# Fitting a nanobody to an LpdD-like protein

How can a binder cover exposed hydrophobic side chains when charged and polar groups lie among them? Burying hydrocarbon is favorable, but stripping water from a charge is costly unless a partner replaces it. A largely helical site on the LpdD-like chaperone-like domain-containing protein of Enterococcus cecorum posed this problem for a nanobody. All structures and effects on binding described here were computed, not measured.

Target sequence: MKQFSHSIGQLTLTAQLEVVGQDVLIILSGGNVPHIGTISYSGPKVTFQTFAYPSHSGRVHKDGILAETFWPSIQSLCSGNVVILSGFHQDYISPEEIQKVVELAEIVSSKVATYLTENPIAPLKAQYQKK

Starting nanobody: QVQLVESGGGLVQAGGSLRLSCAASGRPVSRLLVAWFRQAPGKEREFVAAVDSYGDTDYADSVKGRFTISRDNAKNTVFLQMNSLKPEDTAVYYCAAVPWTDDVTDPSMYLYWGQGTQVTVSS

Computed backbone of the complex, before any changes:
């Protein structure tokens, strides 16, 4: 599993990348209470979409925003199924710091995109028995 | 680098309707929590309504059932439809935005602000 991180001040966002054949798993995490708050996914027949676990407020899908910010940089580099798990929490985060976390998602996604450009994922086709 | 511009304010008689617009630039409104706040003279800024990036909405109790917040992604604009207006709705209305917050009703949690648009409801 490859790891990509970036920090702005005390805020750090980390992406862990695992390639499973032609499919991609990414775990975005950061802050002082990292977790899994959302599951975003895409594939050859599936438009990018996000499932969010309920938060304590039930109103904020912040982790999905990070995945949605992350996805465009790598979209064209992934031909198989993609899952992005996302969970960021920093106690007492300010609005300015929230914007910096969004910037971190862009920066970290560019690092992952550079890696995938330099290490392309080879297509695979399953073979089935014919009768 | 989000800019917000409100429009649609004006003078209206009690019982009437207005539609406010908040035009955003710099980021898609589909990636923002956008809220309306209002401030009457001598009062603190109070929460009116919000729509988040997933389309979920919240309303202050004082406007619930009369106001509707909506989002048009193609126009990058958030609207506040205000029906059954009362003199008590007279205020400057501000559009505000932030990527997310756990406290939707707290104006200190919003990063970007418009200049405001005056709504005056006469008896």

Numbering runs sequentially along each chain rather than following an antibody scheme.

In the starting model, the binder's CDR3 loop laid W100 against target K62, I65, L66, I98 and V101. CDR2 met the region around target R59, H61 and I65, while R27 of CDR1 hydrogen-bonded to target Q99. Each candidate introduced binder substitutions into the running best, initially this design.

## Candidate 1: Y54H + M109Y

Y54 in CDR2 rested on target H61, and M109 in CDR3 grazed target P95. The candidate was predicted to bind more weakly and was dropped. No reliable pose emerged, so contacts could not show whether the smaller ring at 54 or the bulkier residue at 109 was responsible.

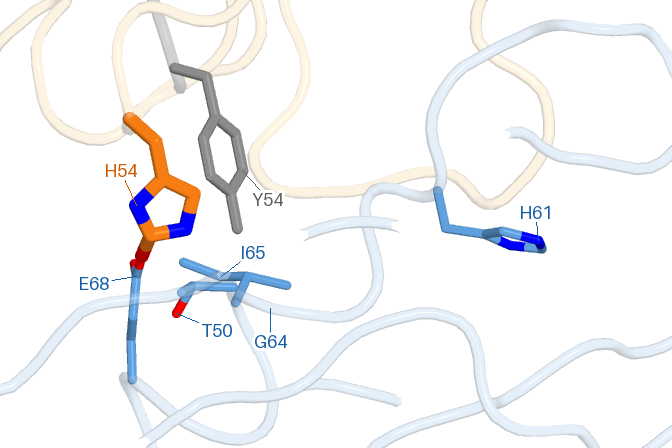
Y54H near target H61, I65 and E68, with the old side chain gray, the new one orange and target residues blue. Each close-up shows one of several predicted models, with close polar atoms joined by dashes; the description keeps to bonds found in a majority of the models.

## Candidate 2: S53K + D58Q

Within CDR2, S53 lay against target I65 and D58 formed a salt bridge with target R59. The predicted effect was strongly negative, and the pair was discarded. Although the new geometry was uncertain, glutamine cannot preserve an ion pair, and a long, charged lysine probably suited the isoleucine surface poorly.

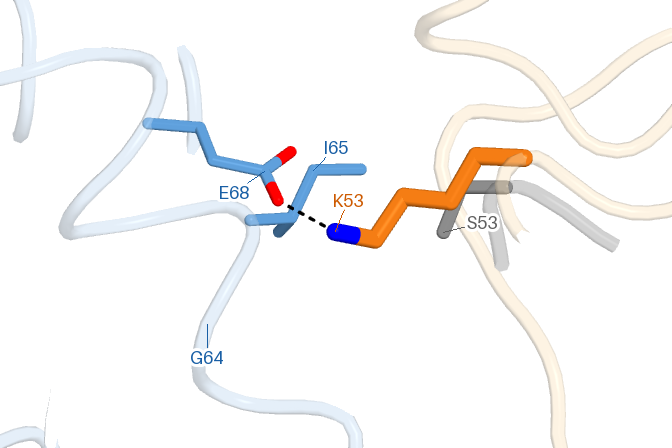
S53K beside target G64, I65 and E68.

## Candidate 3: R31K + L111I

R31 in CDR1 brushed target E68, T69 and P72, while L111 in CDR3 nestled against target P95, E96 and Q99. These substitutions were predicted to destabilize the complex and were not kept. The binder could not be placed reliably. Isoleucine branches closer to the backbone than leucine and may have fitted less well, though the lysine could also have contributed.

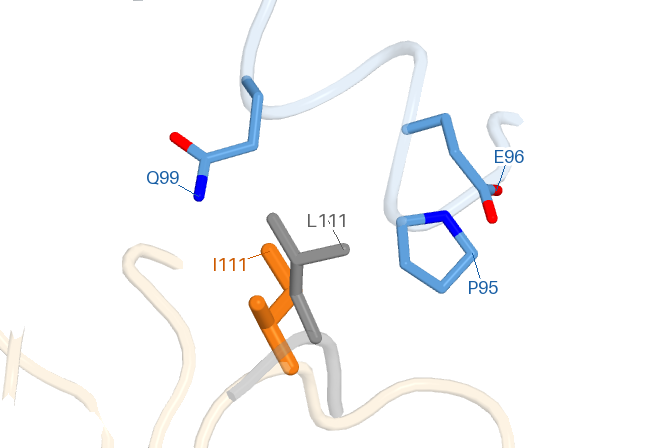
L111I with target P95, E96 and Q99.

## Candidate 4: D102K + L111R

D102 in CDR3 paired with the positive charge of target K62, and L111 covered target P95, E96 and Q99. Binding was predicted to weaken greatly, leaving the running best unchanged. There was no dependable pose, but charge reversal plausibly turned attraction to target K62 into repulsion, while arginine put a charge where hydrocarbon had packed.

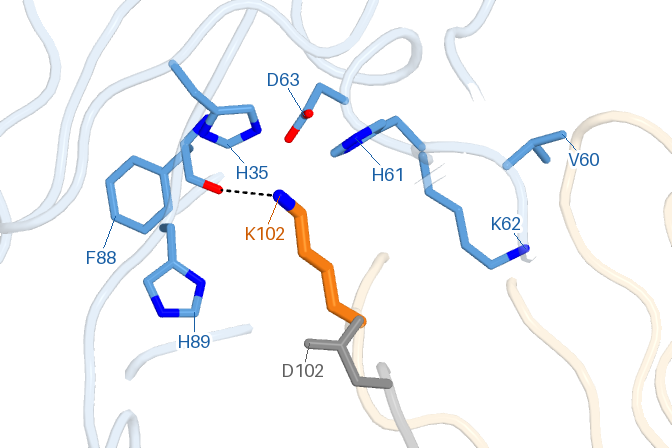
D102K amid target H61, K62, D63 and F88.

## Candidate 5: D58Y + P99A + T101I

D58 supplied the salt bridge to target R59. In CDR3, P99 touched target I98 and V102, whereas T101 had no lasting contact. This combination was predicted to bind much more weakly and was set aside. Its contacts were unresolved; losing both an ion pair and some nonpolar surface at 99 was a likely cause.

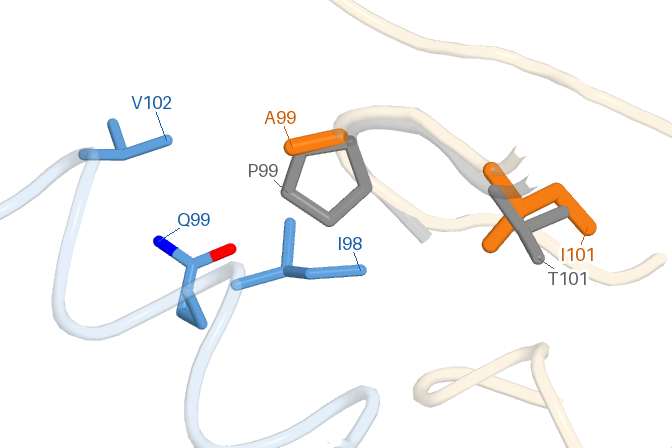
P99A + T101I with target I98, Q99 and V102.

## Candidate 6: P99G + Y110H

P99 sat on target I98 and V102, and Y110 in CDR3 only skimmed target P95. A large destabilization was predicted, so neither substitution was retained. With no trustworthy pose, one inference was that glycine, lacking a side chain, left the hydrophobic patch uncovered and loosened the loop.

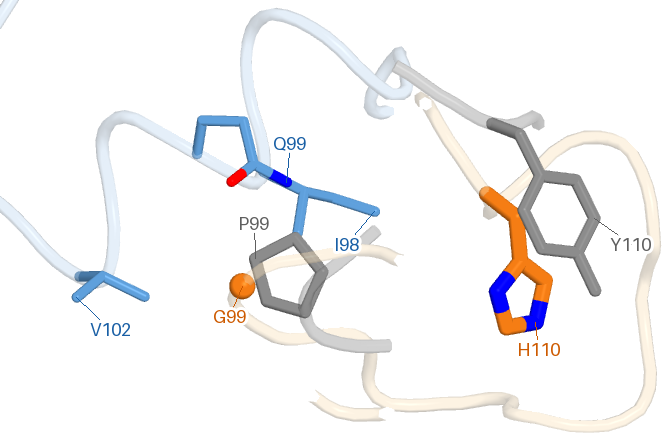
P99G + Y110H with target I98, Q99 and V102.

## Candidate 7: D58Q + P99L + T101L

These substitutions replaced the acid paired with target R59, the proline on target I98 and V102, and a threonine without a steady partner. They were predicted to weaken binding sharply and were abandoned. The binding geometry remained unsettled. Every candidate that removed D58 fared badly, suggesting that its charge mattered, although it was never changed alone.

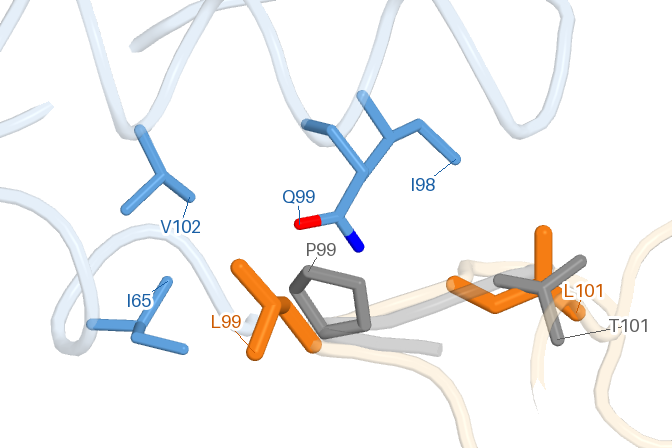
P99L + T101L near target I65, I98 and V102.

## Candidate 8: Y54N + D102Y

Y54 leaned on target H61, and D102 was salt-bridged to the adjacent target K62. The predicted effect was negative, and the running best stood. New contacts could not be assigned, but neutral tyrosine would have forfeited the charge attraction at 102, which may explain part of the loss.

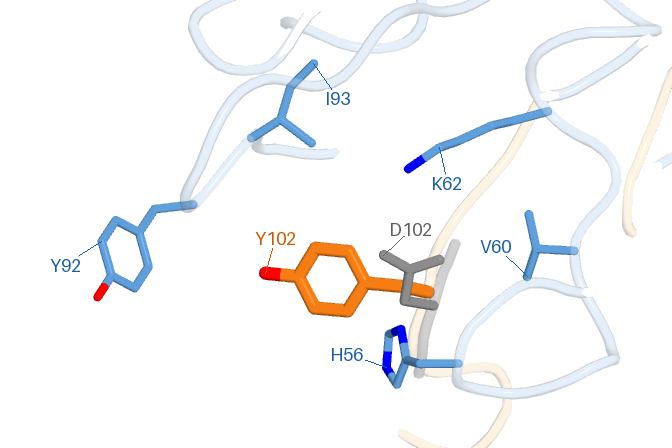
D102Y, laid onto the earlier design's pose, with target H56, V60, K62 and Y92.

## Candidate 9: D102Y + M109L

Here the aspartate paired with target K62 was replaced along with M109, which lightly touched target P95. The candidate was predicted to bind far more weakly and was rejected. It gave no reliable pose. The missing negative charge was again a plausible cause, but contacts did not explain why the loss exceeded that of candidate 8.

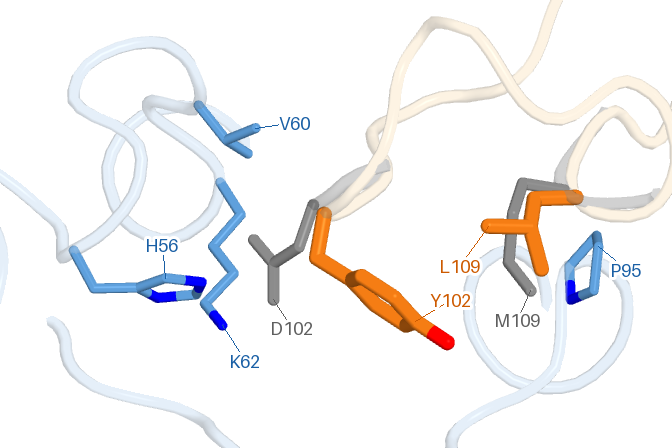
D102Y + M109L, overlaid on the earlier design's pose, with target V60, K62 and P95.

## Candidate 10: L111I + Y112L

L111 contacted target P95, E96 and Q99, and its CDR3 neighbor Y112 hydrogen-bonded to that same glutamine. Together the substitutions were predicted to weaken binding, so the starting design remained the running best. The pose was uncertain, but a leucine side chain cannot hydrogen-bond, and altered branching at 111 may have added a packing penalty.

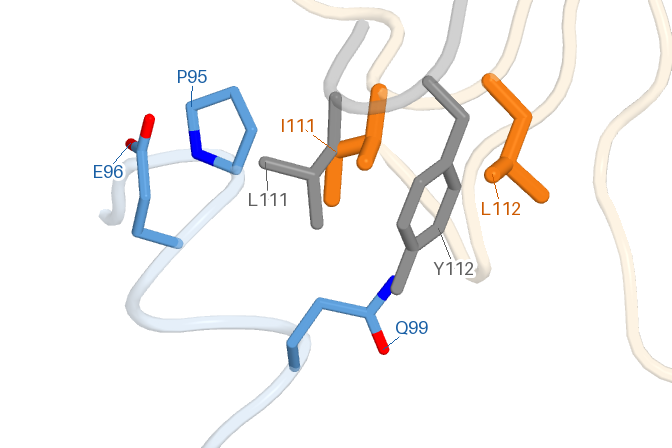
L111I + Y112L beside target P95, E96 and Q99.

## Candidate 11: R31L + V98I + D103S

R31 made glancing contact with target E68, T69 and P72. In CDR3, V98 rested on target P95, and D103 had no persistent partner. The substitutions were predicted to stabilize the complex, and all were carried forward in a new running best.

Binder L31 now packed against target E68, and binder I98 reached target I98 as well as P95. Elsewhere, binder M109 settled onto target P95, and binder R27 moved its hydrogen bond from target Q99 to T69. Broader nonpolar packing probably helped, though no substitution was isolated. Binder S103 still had no steady contact.

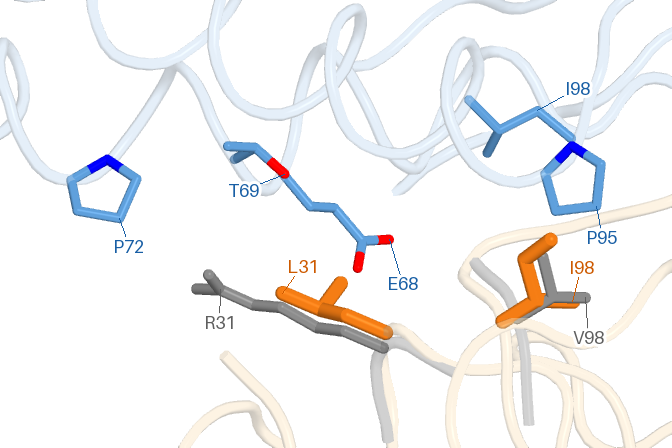
R31L + V98I with target E68, T69, P72, P95 and I98.

## Candidate 12: Y54L + P99L + L111Y

In the new running best, Y54 touched target A52, V60 and K62 and hydrogen-bonded to the backbone of target H61. P99 still met target I98 and V102, and L111 met target P95, E96 and Q99. The predicted effect was strongly negative, and the candidate was dropped.

Binder L54 lay on target H61, L99 added target I65, and Y111 kept the leucine's partners. However, the pose shifted, breaking binder R27's hydrogen bond to target T69, binder D52's salt bridge to target K62 and binder S53's contact with target I65. Accommodating the new side chains together may have displaced the other loops.

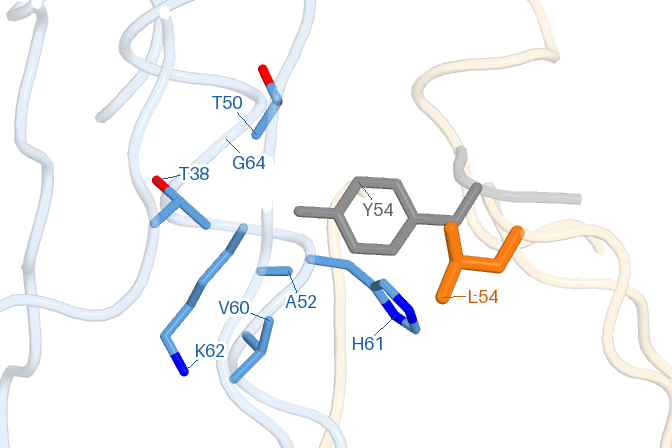
Y54L among target A52, V60, H61 and K62.

## Candidate 13: Y54Q + M109R

Y54 held the backbone of target H61 and lay against target A52, V60 and K62, while M109 sat on target P95. This candidate was predicted to bind more tightly and became the running best.

Binder Q54 packed against target H61 without the backbone bond, and binder D52 lost its salt bridge to target K62. Binder R109 kept contact with target P95 and gained a hydrogen bond to the backbone of target I93. Arginine can pack with its hydrocarbon stem while donating hydrogen bonds from its tip, which perhaps outweighed the losses, although Q54 may share the credit.

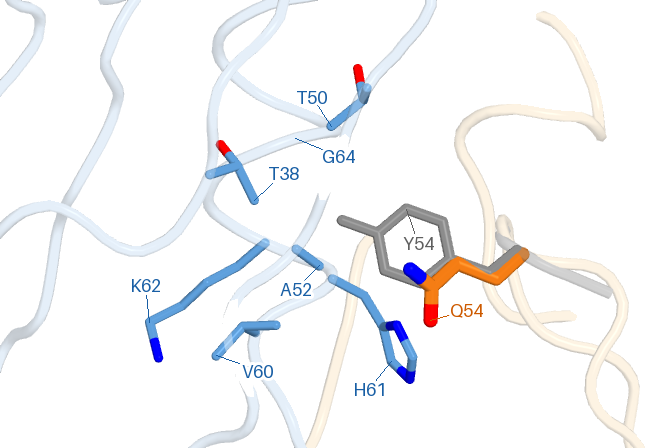
Y54Q among target A52, V60, H61 and K62.

## Candidate 14: S53R + P99K

S53 adjoined target I65, and P99 covered target I98 and V102. The pair was predicted to destabilize the complex severely and was not adopted. No credible pose was available, but both substitutions put positive charges at positions facing hydrocarbon, where shedding water would probably have been costly.

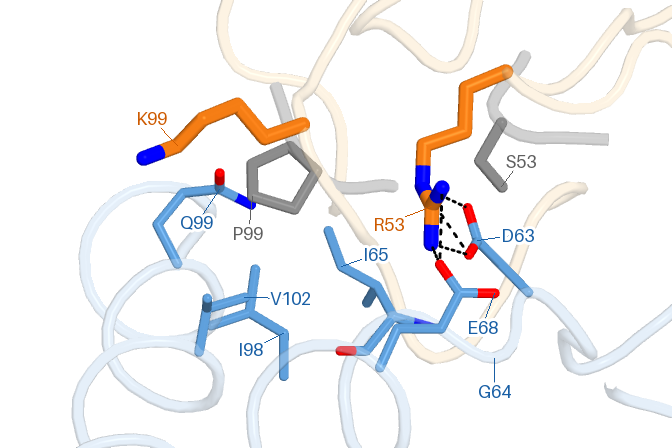
S53R + P99K with target I65, E68, I98 and V102.

## Candidate 15: P99W + D102E

P99 remained on target I98 and V102, while D102 by now only brushed target S57 and R59. The substitutions were predicted to strengthen binding, and both were kept.

Binder W99 spanned target I65, I98, Q99 and V102, whereas E102 had no steady partner. Binder R27 exchanged its contacts with target T69 and V102 for a salt bridge with target E106. The broad indole ring probably covered the hydrophobic patch better than proline, although it was not tested alone. Leucine had also reached target I65 in candidate 12, so that contact by itself did not guarantee a gain.

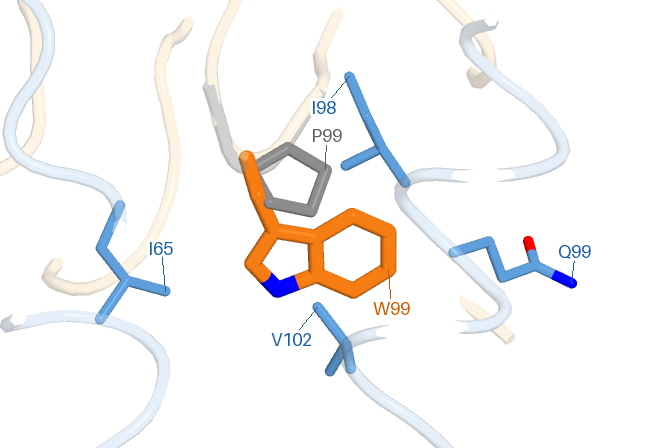
P99W with target I65, I98, Q99 and V102.

## The resulting design

Candidate 15 was the overall best, carrying R31L + Y54Q + V98I + P99W + D102E + D103S + M109R. It was predicted to bind far more tightly than the start, with a confidently modelled interface.

Final sequence: QVQLVESGGGLVQAGGSLRLSCAASGRPVSLLLVAWFRQAPGKEREFVAAVDSQGDTDYADSVKGRFTISRDNAKNTVFLQMNSLKPEDTAVYYCAAIWWTESVTDPSRYLYWGQGTQVTVSS

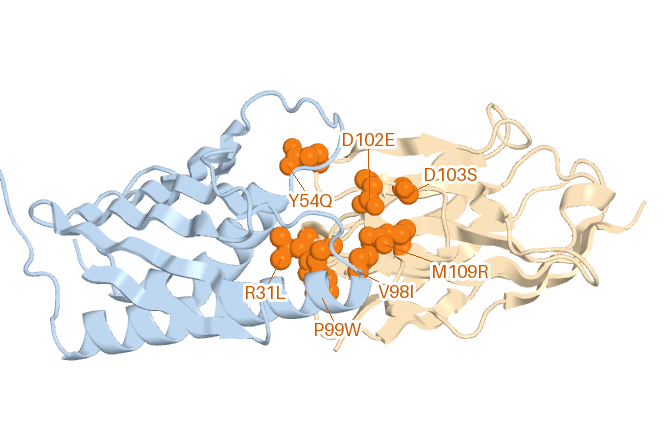
The whole final complex, with the target pale blue, the binder pale orange and side chains that differ from the start as orange spheres.

## What this target wants from a binder

The predictions favored a hydrophobic CDR3 core: isoleucine at binder position 98, tryptophans at 99 and 100, and leucine at 111, together covering target I65, L66, P95, I98, V101 and V102. Alongside it, they favored binder L31 against target E68, a small S53 against target I65, and Q54 against target H61.

Polar side chains completed the modelled interface. Binder R109 hydrogen-bonded to the backbone of target I93, Y112 to target Q99 and framework Q1 to target E103, while binder R27 paired with target E106.

The predictions disfavored designs with long cations at binder position 53, with glycine, alanine, leucine or lysine at 99, or with L111 or Y112 replaced. Losing the acid at 58 or 102 also accompanied weaker predicted binding, although neither held a steady contact in the final model. Because substitutions always came in groups, each positional preference remains an inference.